# Mutating a minibinder against a LysR-type helix-turn-helix protein

The surface this binder covers combines a helical face, bearing tyrosine, tryptophan and histidine side chains, with a neighbouring strand and polar loops. It belongs to an HTH lysR-type domain-containing protein from Bacteroidota, and the sequence shown may be a single domain of that protein.

Target sequence: MPNKLKEVLKPNLKPEAWLTIRIGTSEGRFLGPGRVELLERIAETGSINKAAQSMKMSYKKAWEMIHDMNEQCKEPLVISKSGGEDGGGTQVTEQGLLLIKEYKKLVEEIQSFAESKLR

Starting 87-residue minibinder: SDFERIMDLLLQVLGAKHESKKDRDIAIKDVKDAKRRLKKYKDNSKLLKELYDQTSALLKAIKNKDEKGIKKAKKKLKKIMLKLLSQ

Predicted structure:
Amino acid sequence: MPNKLKEVLKPNLKPEAWLTIRIGTSEGRFLGPGRVELLERIAETGSINKAAQSMKMSYKKAWEMIHDMNEQCKEPLVISKSGGEDGGGTQVTEQGLLLIKEYKKLVEEIQSFAESKLR
Amino acid sequence: SDFERIMDLLLQVLGAKHESKKDRDIAIKDVKDAKRRLKKYKDNSKLLKELYDQTSALLKAIKNKDEKGIKKAKKKLKKIMLKLLSQ
């Protein structure tokens, strides 16, 4: 495919790898760019609703995405912060943070490999 | 809002395990908070009343280490919560 790609493109156009990496299981989707971004925004804001709003996503959709991921995990990815009164919030667990980091590392490695094949 | 906080607390509890005392204490605190917030809304609709009742049932089941009761309450809570989110 790469040789044919270079043959059909105009000489002044350089192909780029535009990748979307989704990880699934036998139960369906698990991780992808949207779900990882949602977890990142929750880690940054402390709030599922604020994270969803920053992504122009409904709270319902964000809730369903987190629920779907949690059903496939041994431990929850998102928990409430400690707070007897309304001082509590929401945070991503250490397992959730590790998943974000490892997903991004995988994406970087695949991206680099794909770009190397287009040179 | 109270609704979002209730849904967030219950979302976390649905995904939690209750095997250690530490895990149960965390879940009990979260479920109590959700139940407390739900109390003033429980009469606003049949669905909110069901949410309150099943939240109460979950709390009791966790305190009693009733694993069958926990599974049953969580299953009902999930259905009720999805219906509420679709309104």

All structures and outcomes here come from computation, not from experiment. At the start, binder helices 1 and 4 meet over target Tyr59, Trp63 and His67, and helix 1 also reaches the strand at target Ile79. Each step mutates the current lead, meaning the best binder design so far.

## Step 1: p.Glu4Asn and p.Leu85Lys

Binder Glu4 hydrogen-bonds to target Asn49 and Tyr59, while Leu85 rests against target Tyr59, Lys60 and Trp63. The double mutant ranks far worse and is dropped. It has no reliable bound position. Shortening residue 4 or placing a charge against the aromatic rings could each be responsible.

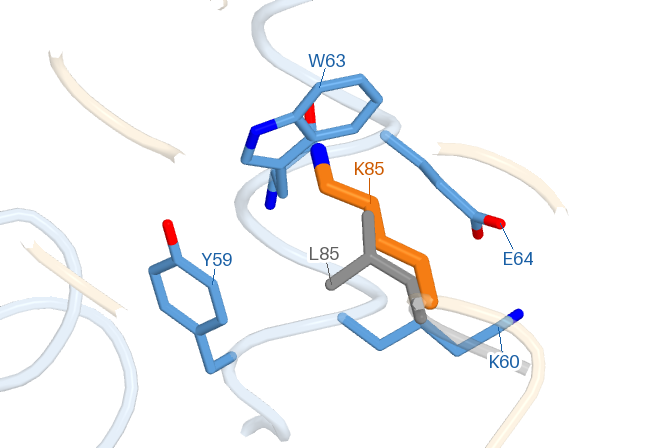
The p.Leu85Lys variant laid onto the earlier pose, with the old side chain gray, the new one orange and target Tyr59, Lys60, Trp63 and Glu64 blue. In every panel, a dashed line is a polar contact in that particular model; the discussion ignores those that don't recur across predictions.

## Step 2: p.Met81Trp and p.Ser86Thr

Binder Met81 lies against target Trp63, and Ser86 grazes target Lys60. Together, the mutations are predicted to weaken binding greatly, so the starting design stays. The variant cannot be placed with confidence. Tryptophan may be too bulky beside Trp63, although the threonine cannot be excluded as a cause.

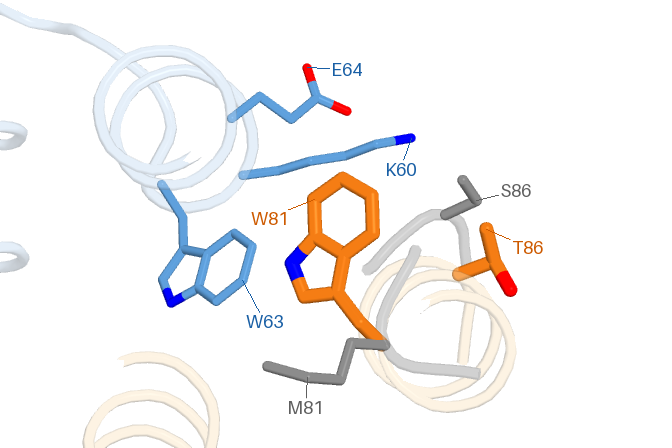
Mutations p.Met81Trp and p.Ser86Thr beside target Lys60, Trp63 and Glu64.

## Step 3: p.Arg37Tyr and p.Leu85Met

Binder Arg37, in helix 2, makes no lasting target contact, whereas Leu85 meets target Tyr59, Lys60 and Trp63. This pair comes out far ahead in the prediction and becomes the current lead.

Met85 keeps the same partners, and Tyr37 only brushes target Ser82. Elsewhere, binder Leu14 gains contact with target Trp63 and His67, while binder Arg5 loses its hydrogen bond to target Gly89. Flexible methionine may fit the rings better than branched leucine, but this step cannot apportion the credit.

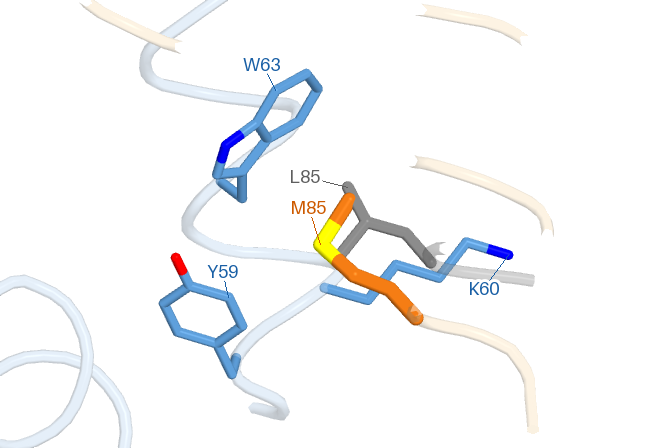
Mutation p.Leu85Met beside target Tyr59, Lys60 and Trp63.

## Step 4: p.Met7Gln

Binder Met7, in helix 1, touches target Tyr59 and makes a backbone hydrogen bond to target Trp63. The glutamine variant is expected to be a much weaker binder and is discarded. No dependable pose emerges. Since the two side chains are similar in size, a polar amide probably suits this aromatic patch poorly.

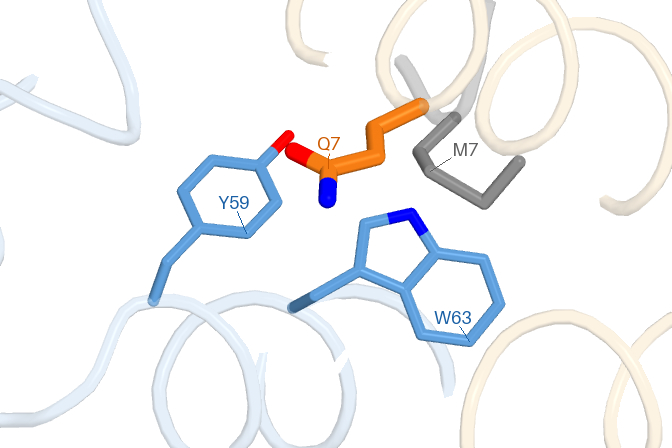
Mutation p.Met7Gln with target Tyr59 and Trp63.

## Step 5: p.Asp33Asn

Binder Asp33, in helix 2, hydrogen-bonds to target Ser82. The mutant ranks about the same, leaving the current lead in place. Asn33 still touches the serine without that bond, and binder Arg5 gains one to the backbone of target Gly87. The lost bond may be minor, or compensated.

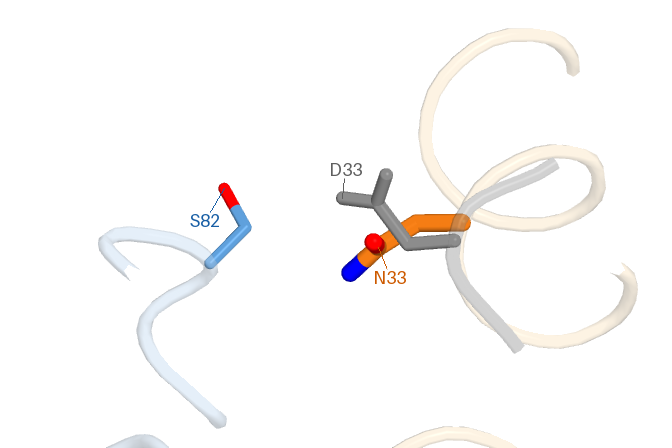
Mutation p.Asp33Asn next to target Ser82.

## Step 6: p.Leu14Tyr and p.Tyr37Val

Binder Leu14, in helix 1, sits against target Trp63 and His67, and Tyr37 skims target Ser82. The pair underperforms in silico and is not kept.

Tyr14 retains His67 but leaves Trp63 and hydrogen-bonds to target Glu71, while Val37 remains marginal. The binder shifts, separating its Gln12 from target Ile79 and its Asp33 from target Ser82. The larger ring at position 14 may force this movement, though neither mutation is isolated.

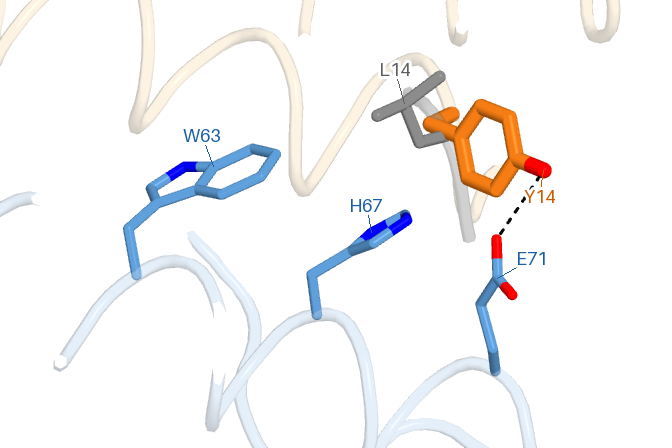
Mutation p.Leu14Tyr with target Trp63, His67 and Glu71.

## Step 7: p.Met85Leu

Binder Met85 covers target Tyr59, Lys60 and Trp63, and this mutation restores leucine while retaining Tyr37. The reversion ranks worse, so methionine stays. Leucine reaches the same target residues, suggesting that the difference lies in quality of fit. Met85 thus earns at least part of the credit for step 3.

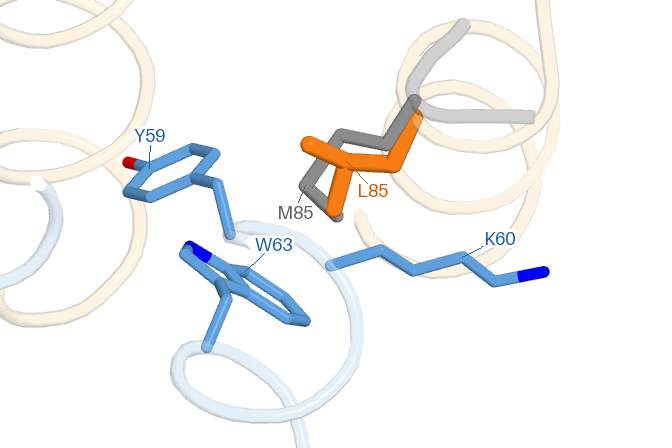
Mutation p.Met85Leu beside target Tyr59, Lys60 and Trp63.

## Step 8: p.Glu4Asp and p.Leu11Ala

Binder Glu4 engages target Asn49 and Tyr59, and Leu11 nestles among target Trp63, Ile66 and His67. Shortening both is predicted to weaken binding sharply, and the current lead stands. The model finds no convincing placement. Aspartate may fall short of Asn49, alanine may leave a hydrophobic cavity, or both.

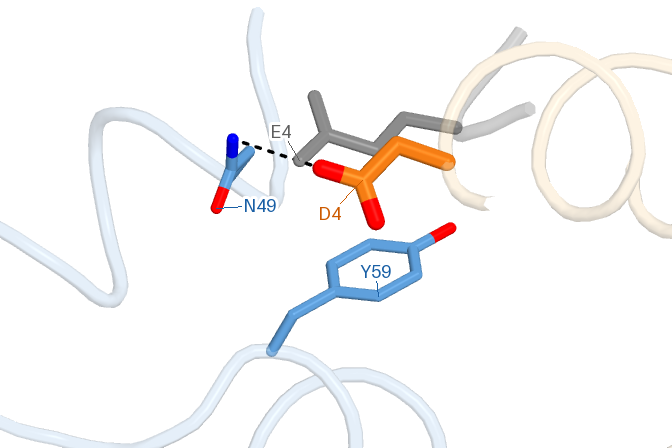
Mutation p.Glu4Asp with target Asn49 and Tyr59.

## Step 9: p.Gln12Thr

Binder Gln12, in helix 1, touches Ile79 and hydrogen-bonds to the Ser80 backbone on the target strand. The threonine variant outperforms in silico and becomes the current lead.

Thr12 preserves both interactions. Target Lys81 gains packing from binder Leu9 and a salt bridge from binder Asp30, although binder Asp8 loses a backbone hydrogen bond with target Ser80. The shorter side chain plausibly lets the binder settle closer to the strand.

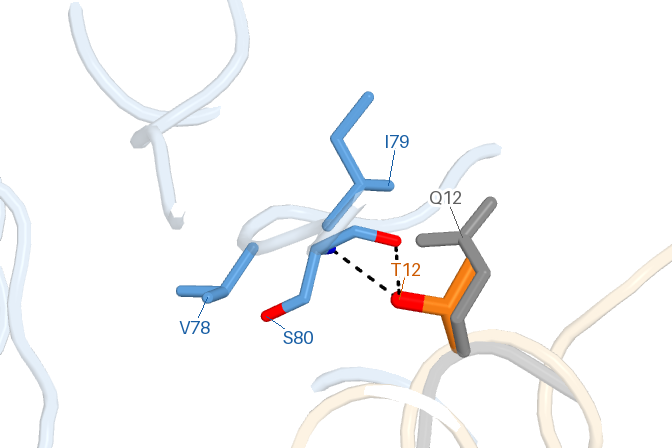
Mutation p.Gln12Thr alongside target Val78, Ile79 and Ser80.

## Step 10: p.Asp8Thr

Binder Asp8, in helix 1, both contacts and hydrogen-bonds to target Tyr59. The mutant comes out behind in the prediction and is set aside. Thr8 instead touches target Ser80 and Thr90, while binder Glu4 trades its bonds to target Asn49 and Tyr59 for Ser47 and Ile48. Aspartate appears to organize the polar network around Tyr59.

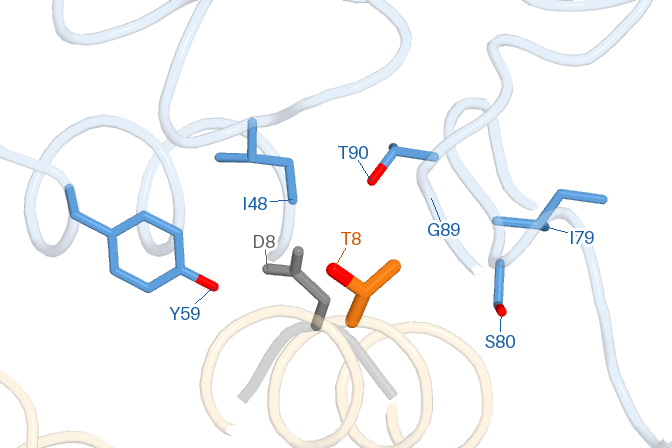
Mutation p.Asp8Thr among target Ile48, Tyr59, Ile79, Ser80, Gly89 and Thr90.

## Step 11: p.Lys17Arg and p.Asp30Lys

Binder Lys17, in a loop, forms a salt bridge with target Glu75, and Asp30, in helix 2, forms one with target Lys81. The combination ranks worse and is not retained. Both bridges disappear: Arg17 turns to the backbone of target Lys74, and Lys30 finds no stable partner. Either loss could explain the result.

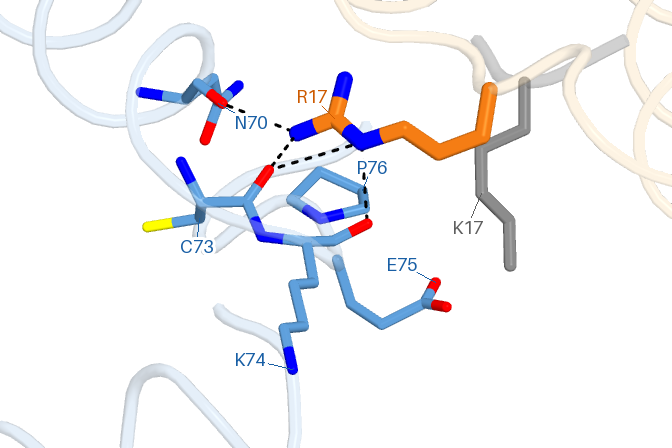
Mutation p.Lys17Arg near target Asn70, Cys73, Lys74, Glu75 and Pro76.

## Step 12: p.Asp8Thr and p.Ser86Asp

Binder Asp8 hydrogen-bonds to target Tyr59, and Ser86, in helix 4, to target Lys60. This variant falls far behind in the prediction and is dropped. Asp86 forms a salt bridge with Lys60, but Thr8 moves to target Ser80 and binder Glu4 also loses Tyr59. The setback exceeds that of p.Asp8Thr alone, for reasons the contacts do not settle.

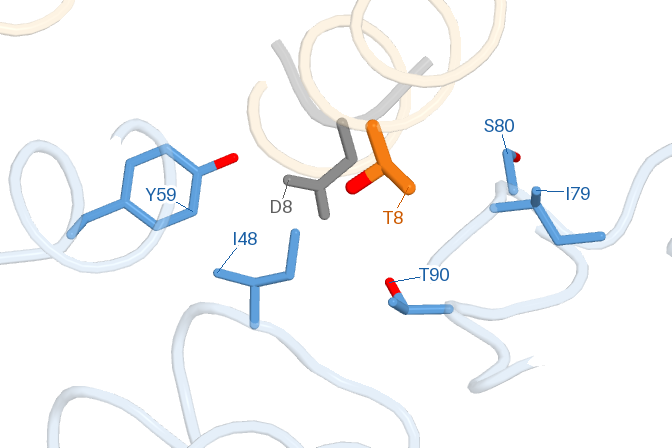
Mutation p.Asp8Thr with target Ile48, Tyr59, Ile79, Ser80 and Thr90.

## Step 13: p.Lys17Arg

Binder Lys17, the partner of target Glu75, now changes alone. Predicted binding is essentially unchanged, and the current lead keeps lysine. Arg17 again exchanges the salt bridge for a hydrogen bond to the backbone of target Lys74. This tolerance points to position 30 as the liability in step 11.

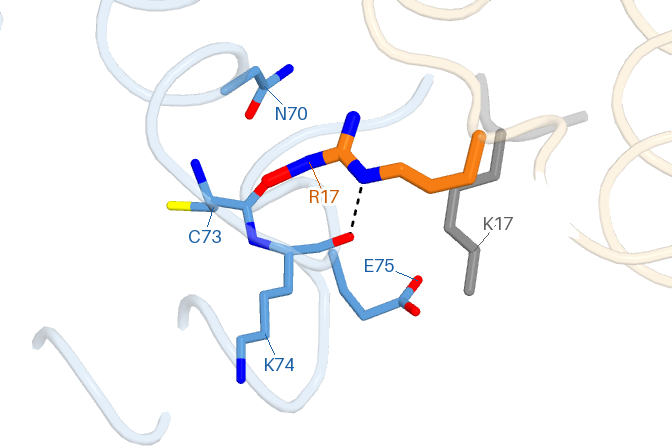
Mutation p.Lys17Arg near target Asn70, Cys73, Lys74 and Glu75.

## Step 14: p.Ser86Asp

Binder Ser86 hydrogen-bonds to target Lys60. With aspartate there, the design ranks about level and is not adopted. Asp86 makes a salt bridge with Lys60, while binder Lys78 loses its hydrogen bond to target His67. A charge pair at the rim may add little because water competes for both partners.

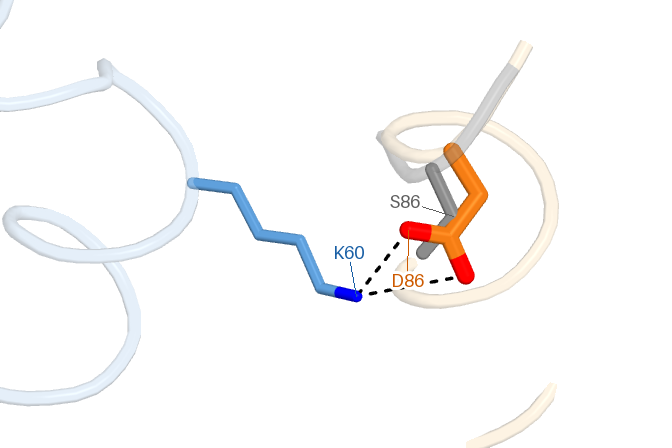
Mutation p.Ser86Asp next to target Lys60.

## Step 15: p.Asp30Lys

Binder Asp30 pairs with target Lys81. Reversing its charge is predicted to weaken binding, so aspartate remains. Lys30 only grazes target Ser80, Lys81 and Ser82, and binder Leu9 loses its hold on the latter two. Losing the salt bridge and nearby packing probably explains this result, and the same mutation could account for step 11.

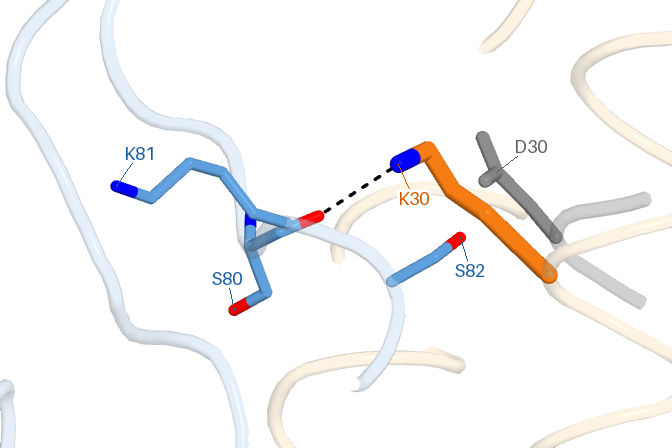
Mutation p.Asp30Lys with target Ser80, Lys81 and Ser82.

## Step 16: p.Asp8Thr and p.Asp30Leu

Binder Asp8 and Asp30 engage target Tyr59 and Lys81, respectively. Replacing both yields a design that underperforms in silico and is discarded. Thr8 again meets target Ser80 and Thr90, while Leu30 scarcely reaches Ser80 and cannot form a salt bridge. Because p.Asp8Thr alone also ranks worse, leucine's share is uncertain.

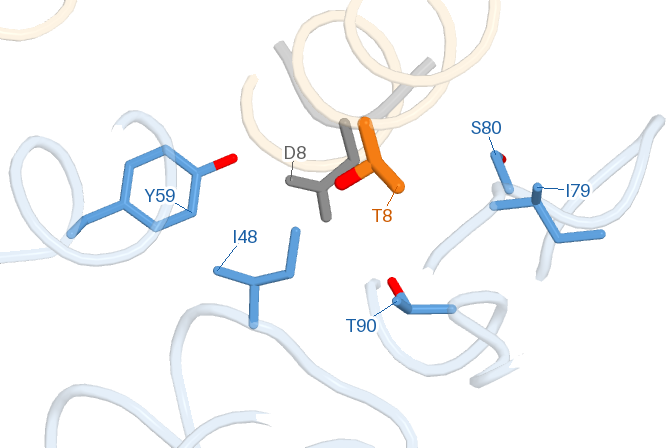
Mutation p.Asp8Thr amid target Ile48, Tyr59, Ile79, Ser80 and Thr90.

## Step 17: p.Leu14Glu

Binder Leu14 leans on target Trp63 and His67. The glutamate variant comes out about even in the prediction, and leucine is retained. Glu14 hydrogen-bonds to His67 but lies near the like-charged target Glu71, which gains a salt bridge with binder Lys78. These gains and penalties may roughly cancel.

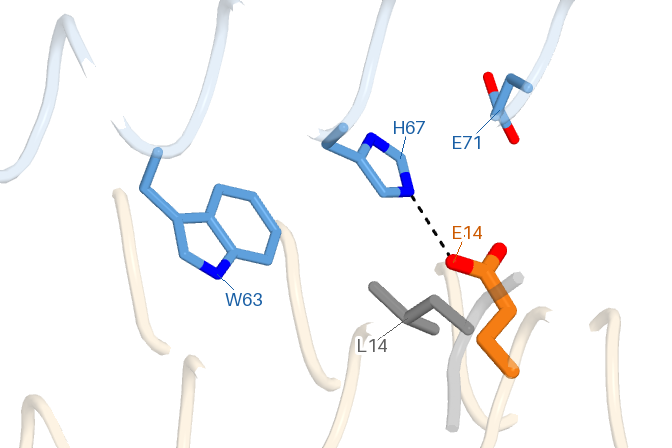
Mutation p.Leu14Glu beside target Trp63, His67 and Glu71.

## Step 18: p.Lys78Gly

Binder Lys78, in helix 4, lies along target His67 and hydrogen-bonds to it. The mutant is expected to be a weaker binder and is not kept. Gly78 makes no persistent target contact. The missing side chain is the likely cause, and glycine may also destabilize the helix.

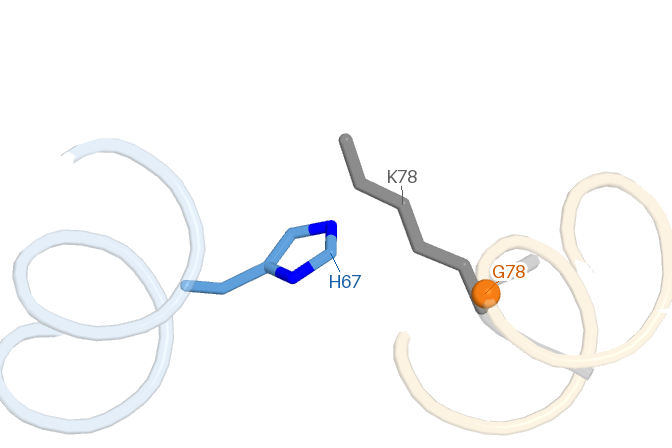
Mutation p.Lys78Gly next to target His67.

## The final design and what the target favors

The best design is the one from step 9, carrying p.Gln12Thr, p.Arg37Tyr and p.Leu85Met. It ranks far better than the start, and its interface is predicted with confidence.

Final sequence: SDFERIMDLLLTVLGAKHESKKDRDIAIKDVKDAKRYLKKYKDNSKLLKELYDQTSALLKAIKNKDEKGIKKAKKKLKKIMLKLMSQ

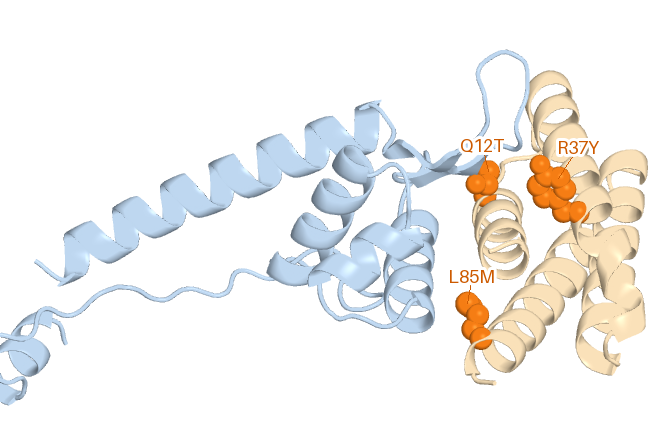
The final complex, with the target pale blue, the binder pale orange and side chains that differ from the start as orange spheres.

The predictions favor a nonpolar cover for target Tyr59, Trp63 and His67, supplied by binder Met7, Leu11, Met81, Leu82 and Met85. Single mutations support methionine at positions 7 and 85, whereas evidence for the others rests on contacts or paired mutations.

Around this core, they favor matched polar groups on the binder: Glu4 and Asp8 toward target Asn49 and Tyr59, compact Thr12 against the strand, acidic Asp30 opposite target Lys81, and long Lys78 beside target His67. Binder positions 14, 17, 33 and 86 each tolerate a substitution, and the contribution of Tyr37 is unresolved.

The predictions disfavor a polar amide at position 7, threonine at 8, a positive charge at 30 and removal of the side chain at 78. Paired mutations also suggest caution with large rings at 14 or 81, shorter side chains at 4 or 11, and lysine at 85.